Client: The target is 7,8-dihydroneopterin aldolase from a Gemmatimonadota bacterium: MSELARITLSDMGVMGFHGHLAAEKELGQRFELDVELYVDVDAAGESDNLDDAVNYEKVYKLVESIVADNRFNLLEALATEIADTVYEEFDVEGLTLRIRKPHVPYCPNLGHVEIEVERGRTAE

The starting antibody Fv, numbered sequentially along each chain, is: VH: EVQLVQSGPELKKPGASVKVSCKASGYTFTDYGINWVRQAPGQGLEWMGWILPFADTTTYADDFKGRFVFSLDTSVSTAYLQISSLKAEDTAVYYCERRGYESNWGQGTLVTVSS VL: DIQVTQSPSSLSASVGDRVTITCITSTDTHSNINWYQQKPGKVPKLLISGMDYLLPGVPSRFSGSGSGTDFTLTISSLQPEDVATYYCLQNKRFKGTFGQGTKVEIK

Predicted structure:
Amino acid sequence: MSELARITLSDMGVMGFHGHLAAEKELGQRFELDVELYVDVDAAGESDNLDDAVNYEKVYKLVESIVADNRFNLLEALATEIADTVYEEFDVEGLTLRIRKPHVPYCPNLGHVEIEVERGRTAE
Amino acid sequence: EVQLVQSGPELKKPGASVKVSCKASGYTFTDYGINWVRQAPGQGLEWMGWILPFADTTTYADDFKGRFVFSLDTSVSTAYLQISSLKAEDTAVYYCERRGYESNWGQGTLVTVSS
Amino acid sequence: DIQVTQSPSSLSASVGDRVTITCITSTDTHSNINWYQQKPGKVPKLLISGMDYLLPGVPSRFSGSGSGTDFTLTISSLQPEDVATYYCLQNKRFKGTFGQGTKVEIK
Repeated sequence: MSELARITLSDMGVMGFHGHLAAEKELGQRFELDVELYVDVDAAGESDNLDDAVNYEKVYKLVESIVADNRFNLLEALATEIADTVYEEFDVEGLTLRIRKPHVPYCPNLGHVEIEVERGRTAE
Repeated sequence: EVQLVQSGPELKKPGASVKVSCKASGYTFTDYGINWVRQAPGQGLEWMGWILPFADTTTYADDFKGRFVFSLDTSVSTAYLQISSLKAEDTAVYYCERRGYESNWGQGTLVTVSS
Repeated sequence: DIQVTQSPSSLSASVGDRVTITCITSTDTHSNINWYQQKPGKVPKLLISGMDYLLPGVPSRFSGSGSGTDFTLTISSLQPEDVATYYCLQNKRFKGTFGQGTKVEIK
């Protein structure tokens, strides 16, 4: 079993139109995301070859487009869509995705809600 | 105002190649993906695939893997669809669409393949 | 690829009739269904995003609903300008599939 390295894309702010309320779907809000990519240490470290490495700039742009281009009612559905798409499109051992929604209807004293999903092998 | 302006109609013989262009304006080209959609005469819409300009990430529908190639020139905000080894059944209108929460379609490019 | 079955293939109705178009997907799309209208000789136009959100400028007689794998576009009172072919699109994991279309005509 190979050792894993973690590449973390932190605090990605993206405007999106997700939520079940009409105002959320029309006005949108700024979601914040973290993406942790788990890759094989030996493959990444030995090759020093861009074609063999996971291109986190492409991951960033794909995630950004998913958040901006869709309307989901539930934060869980958005999280599932992002995680499954990234895991399917990139050759990673695993990933962890976190999404923070800053405006929670009817919960005025809550700073945000966060959902975390995982795919594949994550830190051991 | 978002606009997608496609190249003009093409008349080709079987076996030839064609390259359809889709020039975008009115938005930051690298922020949005481009869908390609085919509509054969009298038929429905067929989703061909998608390309994300900055990442050069592409996805093709199964029926369009092979002879159909998406590409970009970000310096002129233009997406391209190239079809090689043209067949009569490739006769259709080809649309580009900016992916997003609003509808932004090119005007369509008629490609006619006949001998 | 996810399969999408749209019904009916065509329909003819009178002005003022309620029209219902159904879209069934082979797997749960998490309500990620768009509806498009294509009038004769025109480019397609997005009417509804995310199953039930009407785009600006779309008449309120249009509505979308559904869950899981079953989705519906409804025109509550058909008007002459609604003559068009309607398509659903599922777009899960950026791999789209259009339904085959429903042609709506006035009797």

Consultant: All structures and binding outcomes here are computed predictions, and none has been measured experimentally.

Client: In which direction does light-chain H30L push binding?

Consultant: Nowhere; predicted binding stays put. In CDR-L1, H30 rests against target F72 and A77. Leucine keeps both and reaches target T80, but elsewhere heavy-chain D31 loses its salt bridge to target K61 and heavy-chain W50 leaves target L62. The gain and losses may offset each other, and histidine stays.

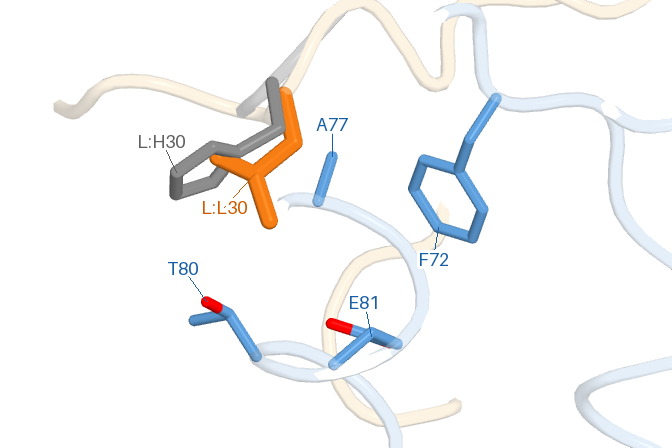
Light-chain H30L, with the old side chain gray, the new one orange, and target F72, A77, T80 and E81 blue. The close-ups each come from a single predicted structure, whose polar contacts are dashed; some don't hold up in repeat predictions, and the text doesn't count them.

Client: Is light-chain S49Y likely to hurt the interaction?

Consultant: Yes, it is predicted to hurt badly. This framework serine hydrogen-bonds to target R71, whereas tyrosine cannot be placed with confidence. The ring may be too large for the space, though the uncertain structure leaves that a guess. Serine is retained.

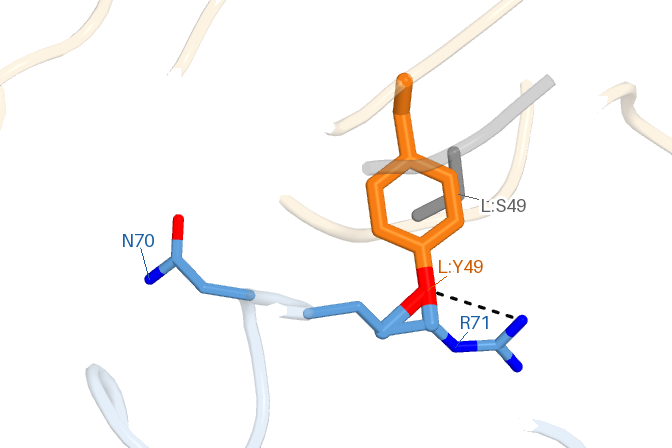
Light-chain S49Y beside target N70 and R71.

Client: Were the binder to carry light-chain F94L, how would it fare?

Consultant: Likely better than the starting design. In CDR-L3, F94 lies against target L62 and I66. Leucine keeps L62 and trades I66 for target T85 and E89, suggesting that a smaller, branched hydrophobic side chain fits better between these helical residues. This variant becomes the baseline.

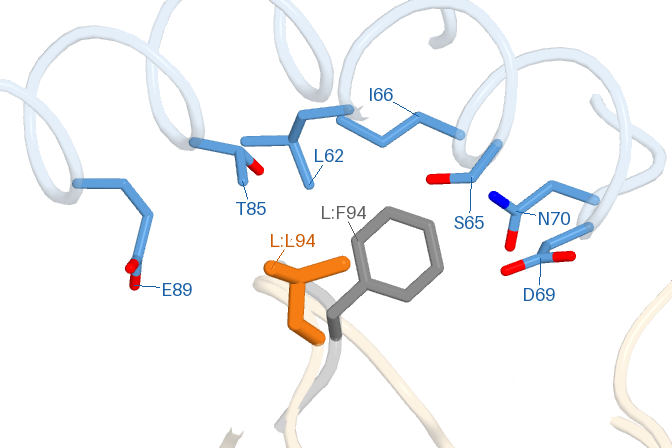
Light-chain F94L among target L62, I66, T85 and E89.

Client: Does heavy-chain T57I bring about stronger binding than the baseline?

Consultant: Yes, stronger binding is predicted. T57 in CDR-H2 has no consistent contact with the target, while isoleucine reaches target L62 and E89. Replacing the hydroxyl with more hydrocarbon probably extends the hydrophobic patch around L62. The substitution joins light-chain F94L in the baseline.

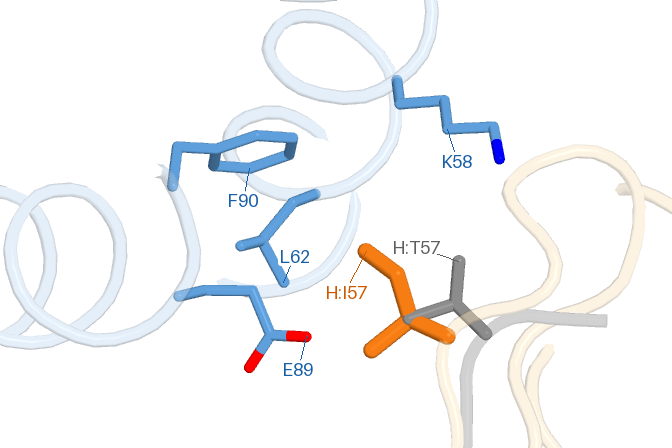
Heavy-chain T57I near target K58, L62, E89 and F90.

Client: Would light-chain H30R strengthen the binder's grip?

Consultant: No, modelled binding stays roughly where it is. Arginine preserves histidine's contacts with target F72 and A77, adds T80, and forms salt bridges with target E81 and D84. The cost of desolvating and ordering a long charged side chain may cancel those gains. The baseline keeps histidine.

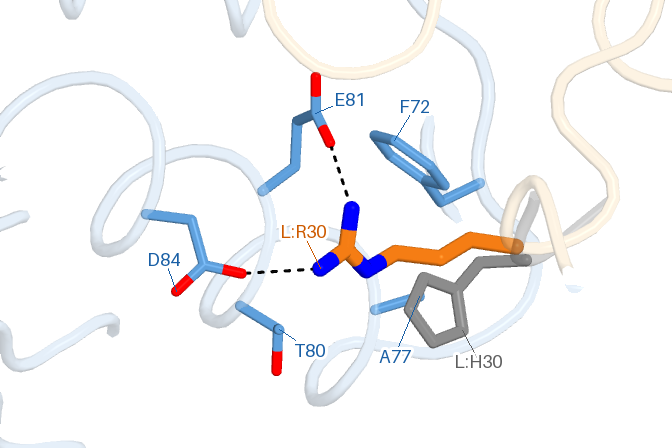
Light-chain H30R with target F72, A77, T80, E81 and D84.

Client: Which way does heavy-chain G100S move binding?

Consultant: Neither way, according to the prediction. This CDR-H3 position only grazes target D69, as either glycine or serine. A salt bridge appears between heavy-chain D56 and target K58 without an overall benefit, so glycine stays.

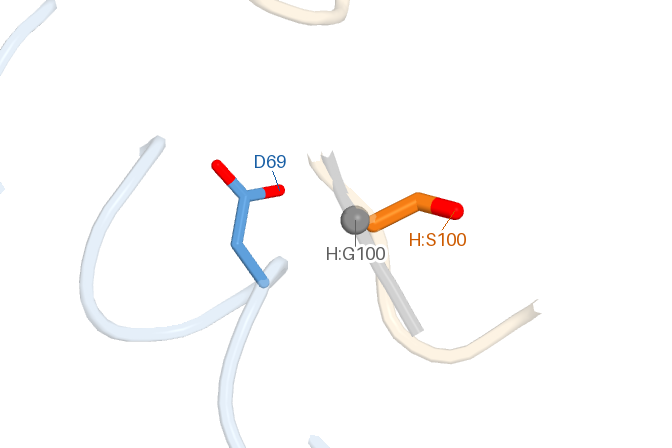
Heavy-chain G100S next to target D69.

Client: Is heavy-chain G100H likely to harm the interaction?

Consultant: No, it is expected to stay the same. Even the much larger histidine makes only glancing contact with target D69, so the side chain probably has room but little to engage. The baseline is unchanged.

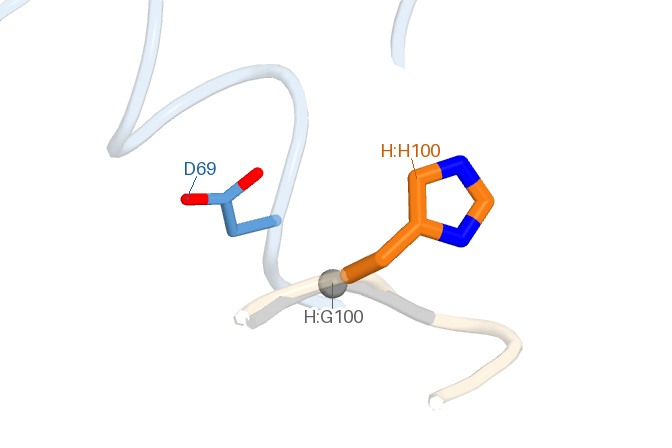
Heavy-chain G100H next to target D69.

Client: How would a variant with light-chain N91H compare with the baseline?

Consultant: Likely on par with it. N91 in CDR-L3 just brushes target N70 and E81, while histidine hydrogen-bonds to N70. That bond may merely replace one with water, and the substitution is not carried forward.

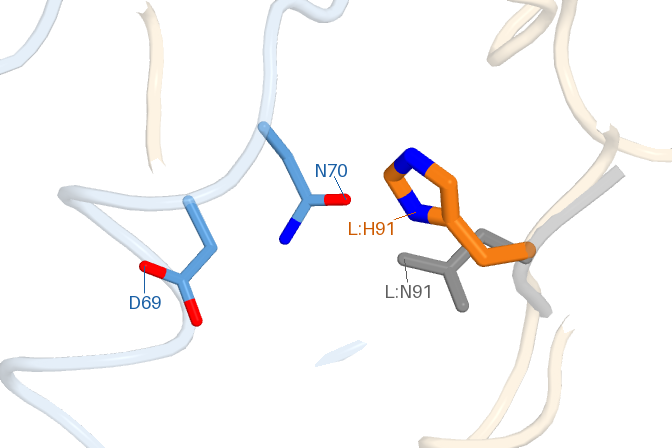
Light-chain N91H beside target D69 and N70.

Client: Does heavy-chain I57V give stronger binding?

Consultant: No; computed binding matches the baseline. Valine holds on to target L62 but no longer reaches E89. Meanwhile, light-chain L94 contacts target E89, and heavy-chain D56 leans on target K58 and forms a salt bridge with it. Either branched hydrophobic residue seems able to cover L62, and isoleucine stays.

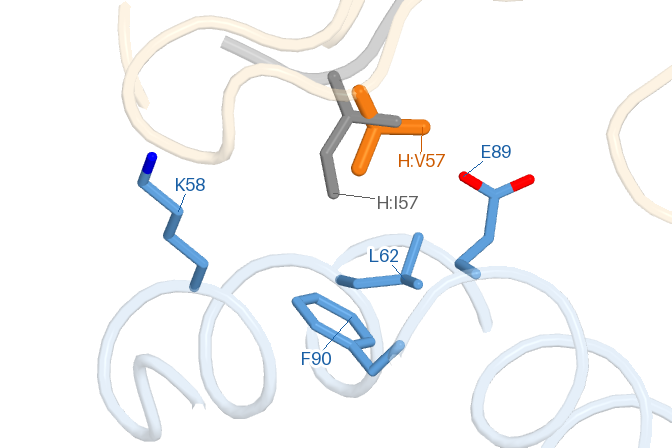
Heavy-chain I57V near target K58, L62, E89 and F90.

Client: Would heavy-chain Y101F tighten the hold on the target?

Consultant: No, the predicted hold is about the same. In CDR-H3, Y101 sits against target F17. Phenylalanine keeps that contact and adds both packing and a backbone-to-backbone hydrogen bond with target A68, while heavy-chain G100 gains a backbone hydrogen bond to target D69. The hydroxyl appears dispensable, but it is unclear why the added contacts bring no benefit. The variant is set aside.

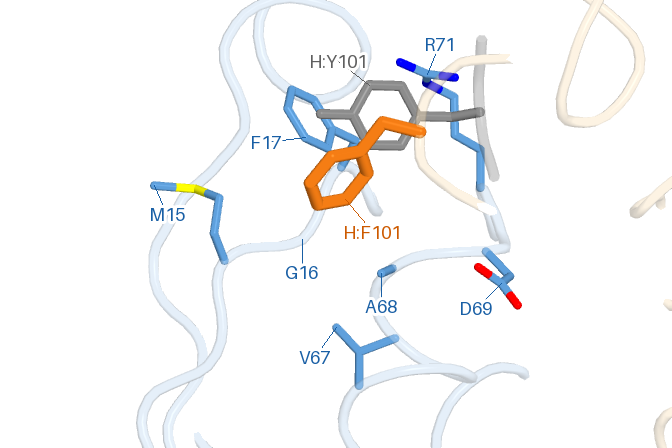
Heavy-chain Y101F with target F17, A68, D69 and R71.

Client: In which direction does light-chain G50F shift binding?

Consultant: Sharply downward, in the prediction. G50 in CDR-L2 hardly meets target R71, whereas phenylalanine presses against target N70, R71 and F72. However, light-chain N32 loses its packing with target F72, and heavy-chain I57 loses target E89. The ring probably wedges into a close-fitting region and shifts the binder, so its own contacts come at the expense of the wider fit. Glycine is retained.

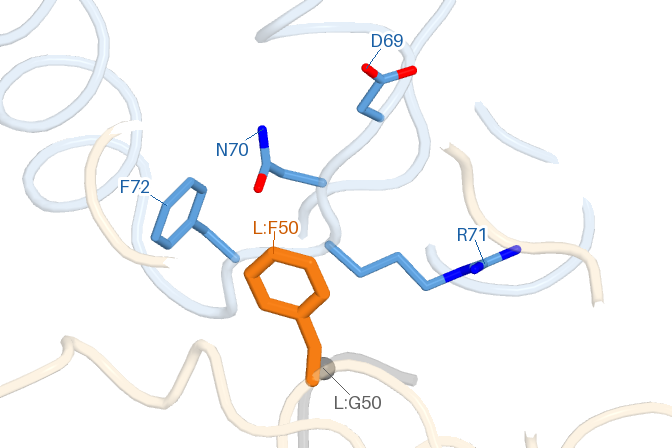
Light-chain G50F beside target D69, N70, R71 and F72.

Client: Is heavy-chain Y101V likely to hurt the interaction?

Consultant: No, it is actually expected to help. Where tyrosine contacts target F17, valine nestles against F17, D69, N70 and R71. Since phenylalanine makes no difference here, the advantage probably comes from a compact, branched shape more than from losing the hydroxyl. The salt bridge from heavy-chain D56 to target K58 also appears, but it occurs in neutral variants too. Valine enters the baseline.

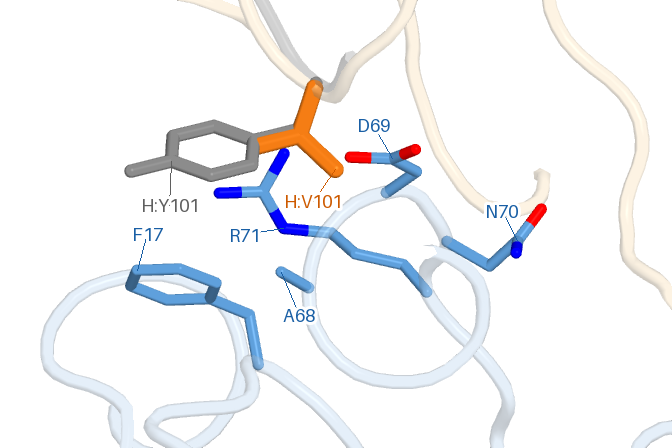
Heavy-chain Y101V among target F17, D69, N70 and R71.

Client: Were the binder to carry heavy-chain A55S, how would it do?

Consultant: Likely as well as the baseline. A55 in CDR-H2 rests on target K58, while serine only skims target K58 and K61. The alanine contact seems to contribute little, but serine offers no gain and is not adopted.

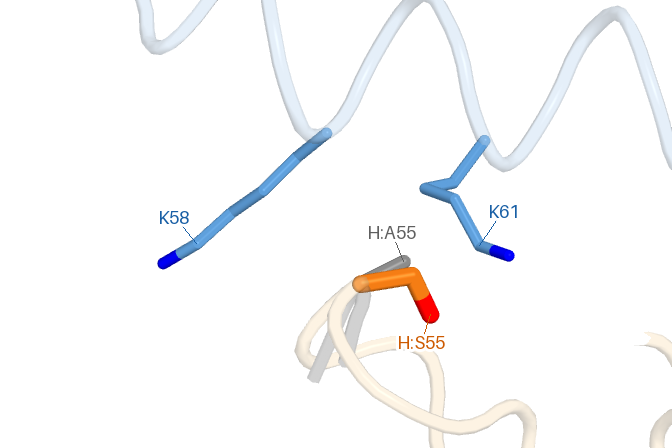
Heavy-chain A55S near target K58 and K61.

Client: Does heavy-chain F54Y lead to stronger binding?

Consultant: No; predicted binding is level with the baseline. F54 in CDR-H2 lies along target E57 and K61, and tyrosine retains only K61. Either ring can plausibly cover the hydrocarbon stretch of that lysine, which may be the contact that matters. Phenylalanine stays.

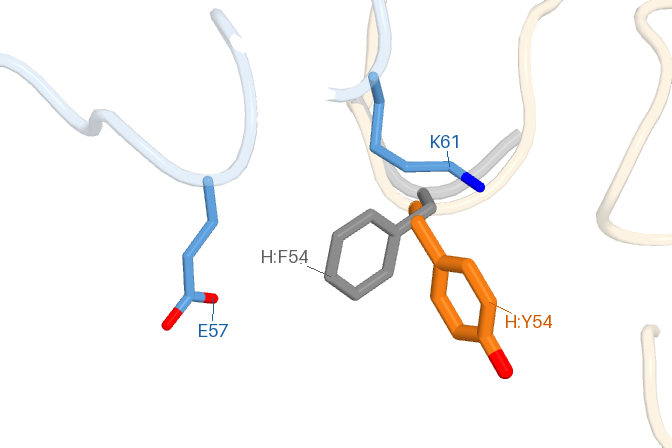
Heavy-chain F54Y beside target E57 and K61.

Client: Would light-chain R93T strengthen the grip?

Consultant: No, it weakens the modelled grip. R93 in CDR-L3 runs alongside target D84 and E88 and forms salt bridges with both. Threonine keeps only the backbone hydrogen bond to target E81. Elsewhere, heavy-chain W50 gains contact with target L62, and heavy-chain D56 loses its salt bridge to target K58. A short, neutral side chain probably cannot serve this acidic helix face as arginine does, so arginine stays.

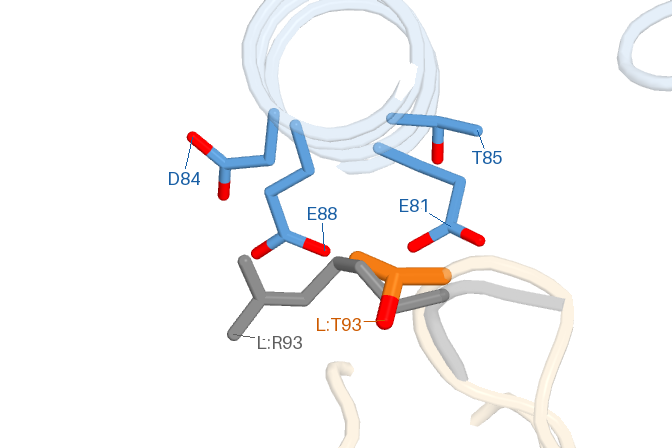
Light-chain R93T with target E81, D84, T85 and E88.

Client: Which design comes out best overall?

Consultant: The one combining light-chain F94L with heavy-chain T57I and Y101V. It is predicted to bind far better than the starting design, and its interface is modelled with confidence. Its sequence is: VH: EVQLVQSGPELKKPGASVKVSCKASGYTFTDYGINWVRQAPGQGLEWMGWILPFADITTYADDFKGRFVFSLDTSVSTAYLQISSLKAEDTAVYYCERRGVESNWGQGTLVTVSS VL: DIQVTQSPSSLSASVGDRVTITCITSTDTHSNINWYQQKPGKVPKLLISGMDYLLPGVPSRFSGSGSGTDFTLTISSLQPEDVATYYCLQNKRLKGTFGQGTKVEIK

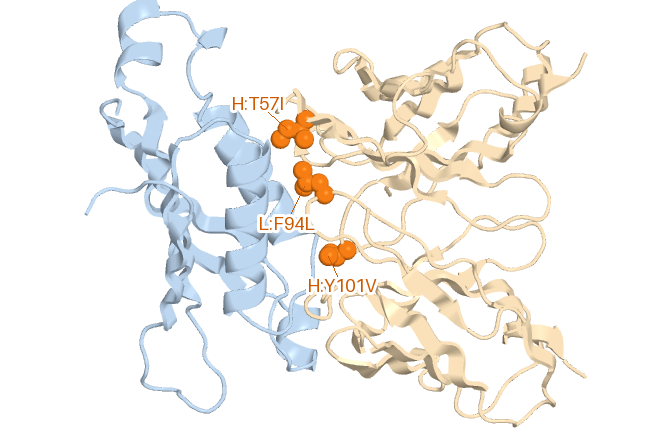
The whole final complex, with the target pale blue, the binder pale orange, and light-chain F94L and heavy-chain T57I and Y101V as orange spheres.

Client: What does this target want from a binder?

Consultant: The predictions favor compact, branched hydrophobic side chains in two places. Around target L62, they favor leucine at light-chain 94 and isoleucine or valine at heavy-chain 57. Against target F17 and D69 to R71, they favor valine over an aromatic ring at heavy-chain 101.

They also favor a long, positive side chain at light-chain 93, facing target D84 and E88, and small residues at light-chain 49 and 50, beside target R71. Nearby, light-chain N32 hydrogen-bonds to target N70, light-chain D52 pairs with target K25, and light-chain Y53 covers target K25, E26 and R71, although no variant tests those positions. Heavy-chain 54 accepts either phenylalanine or tyrosine against target K61, and light-chain 30 and 91 and heavy-chain 55 and 100 tolerate the substitutions tried without gaining from them.

The predictions argue against bulky rings at light-chain 49 and 50 and against giving up the arginine at light-chain 93. They also caution against judging a substitution by its new contacts alone, since added packing, hydrogen bonds or salt bridges often leave predicted binding no stronger.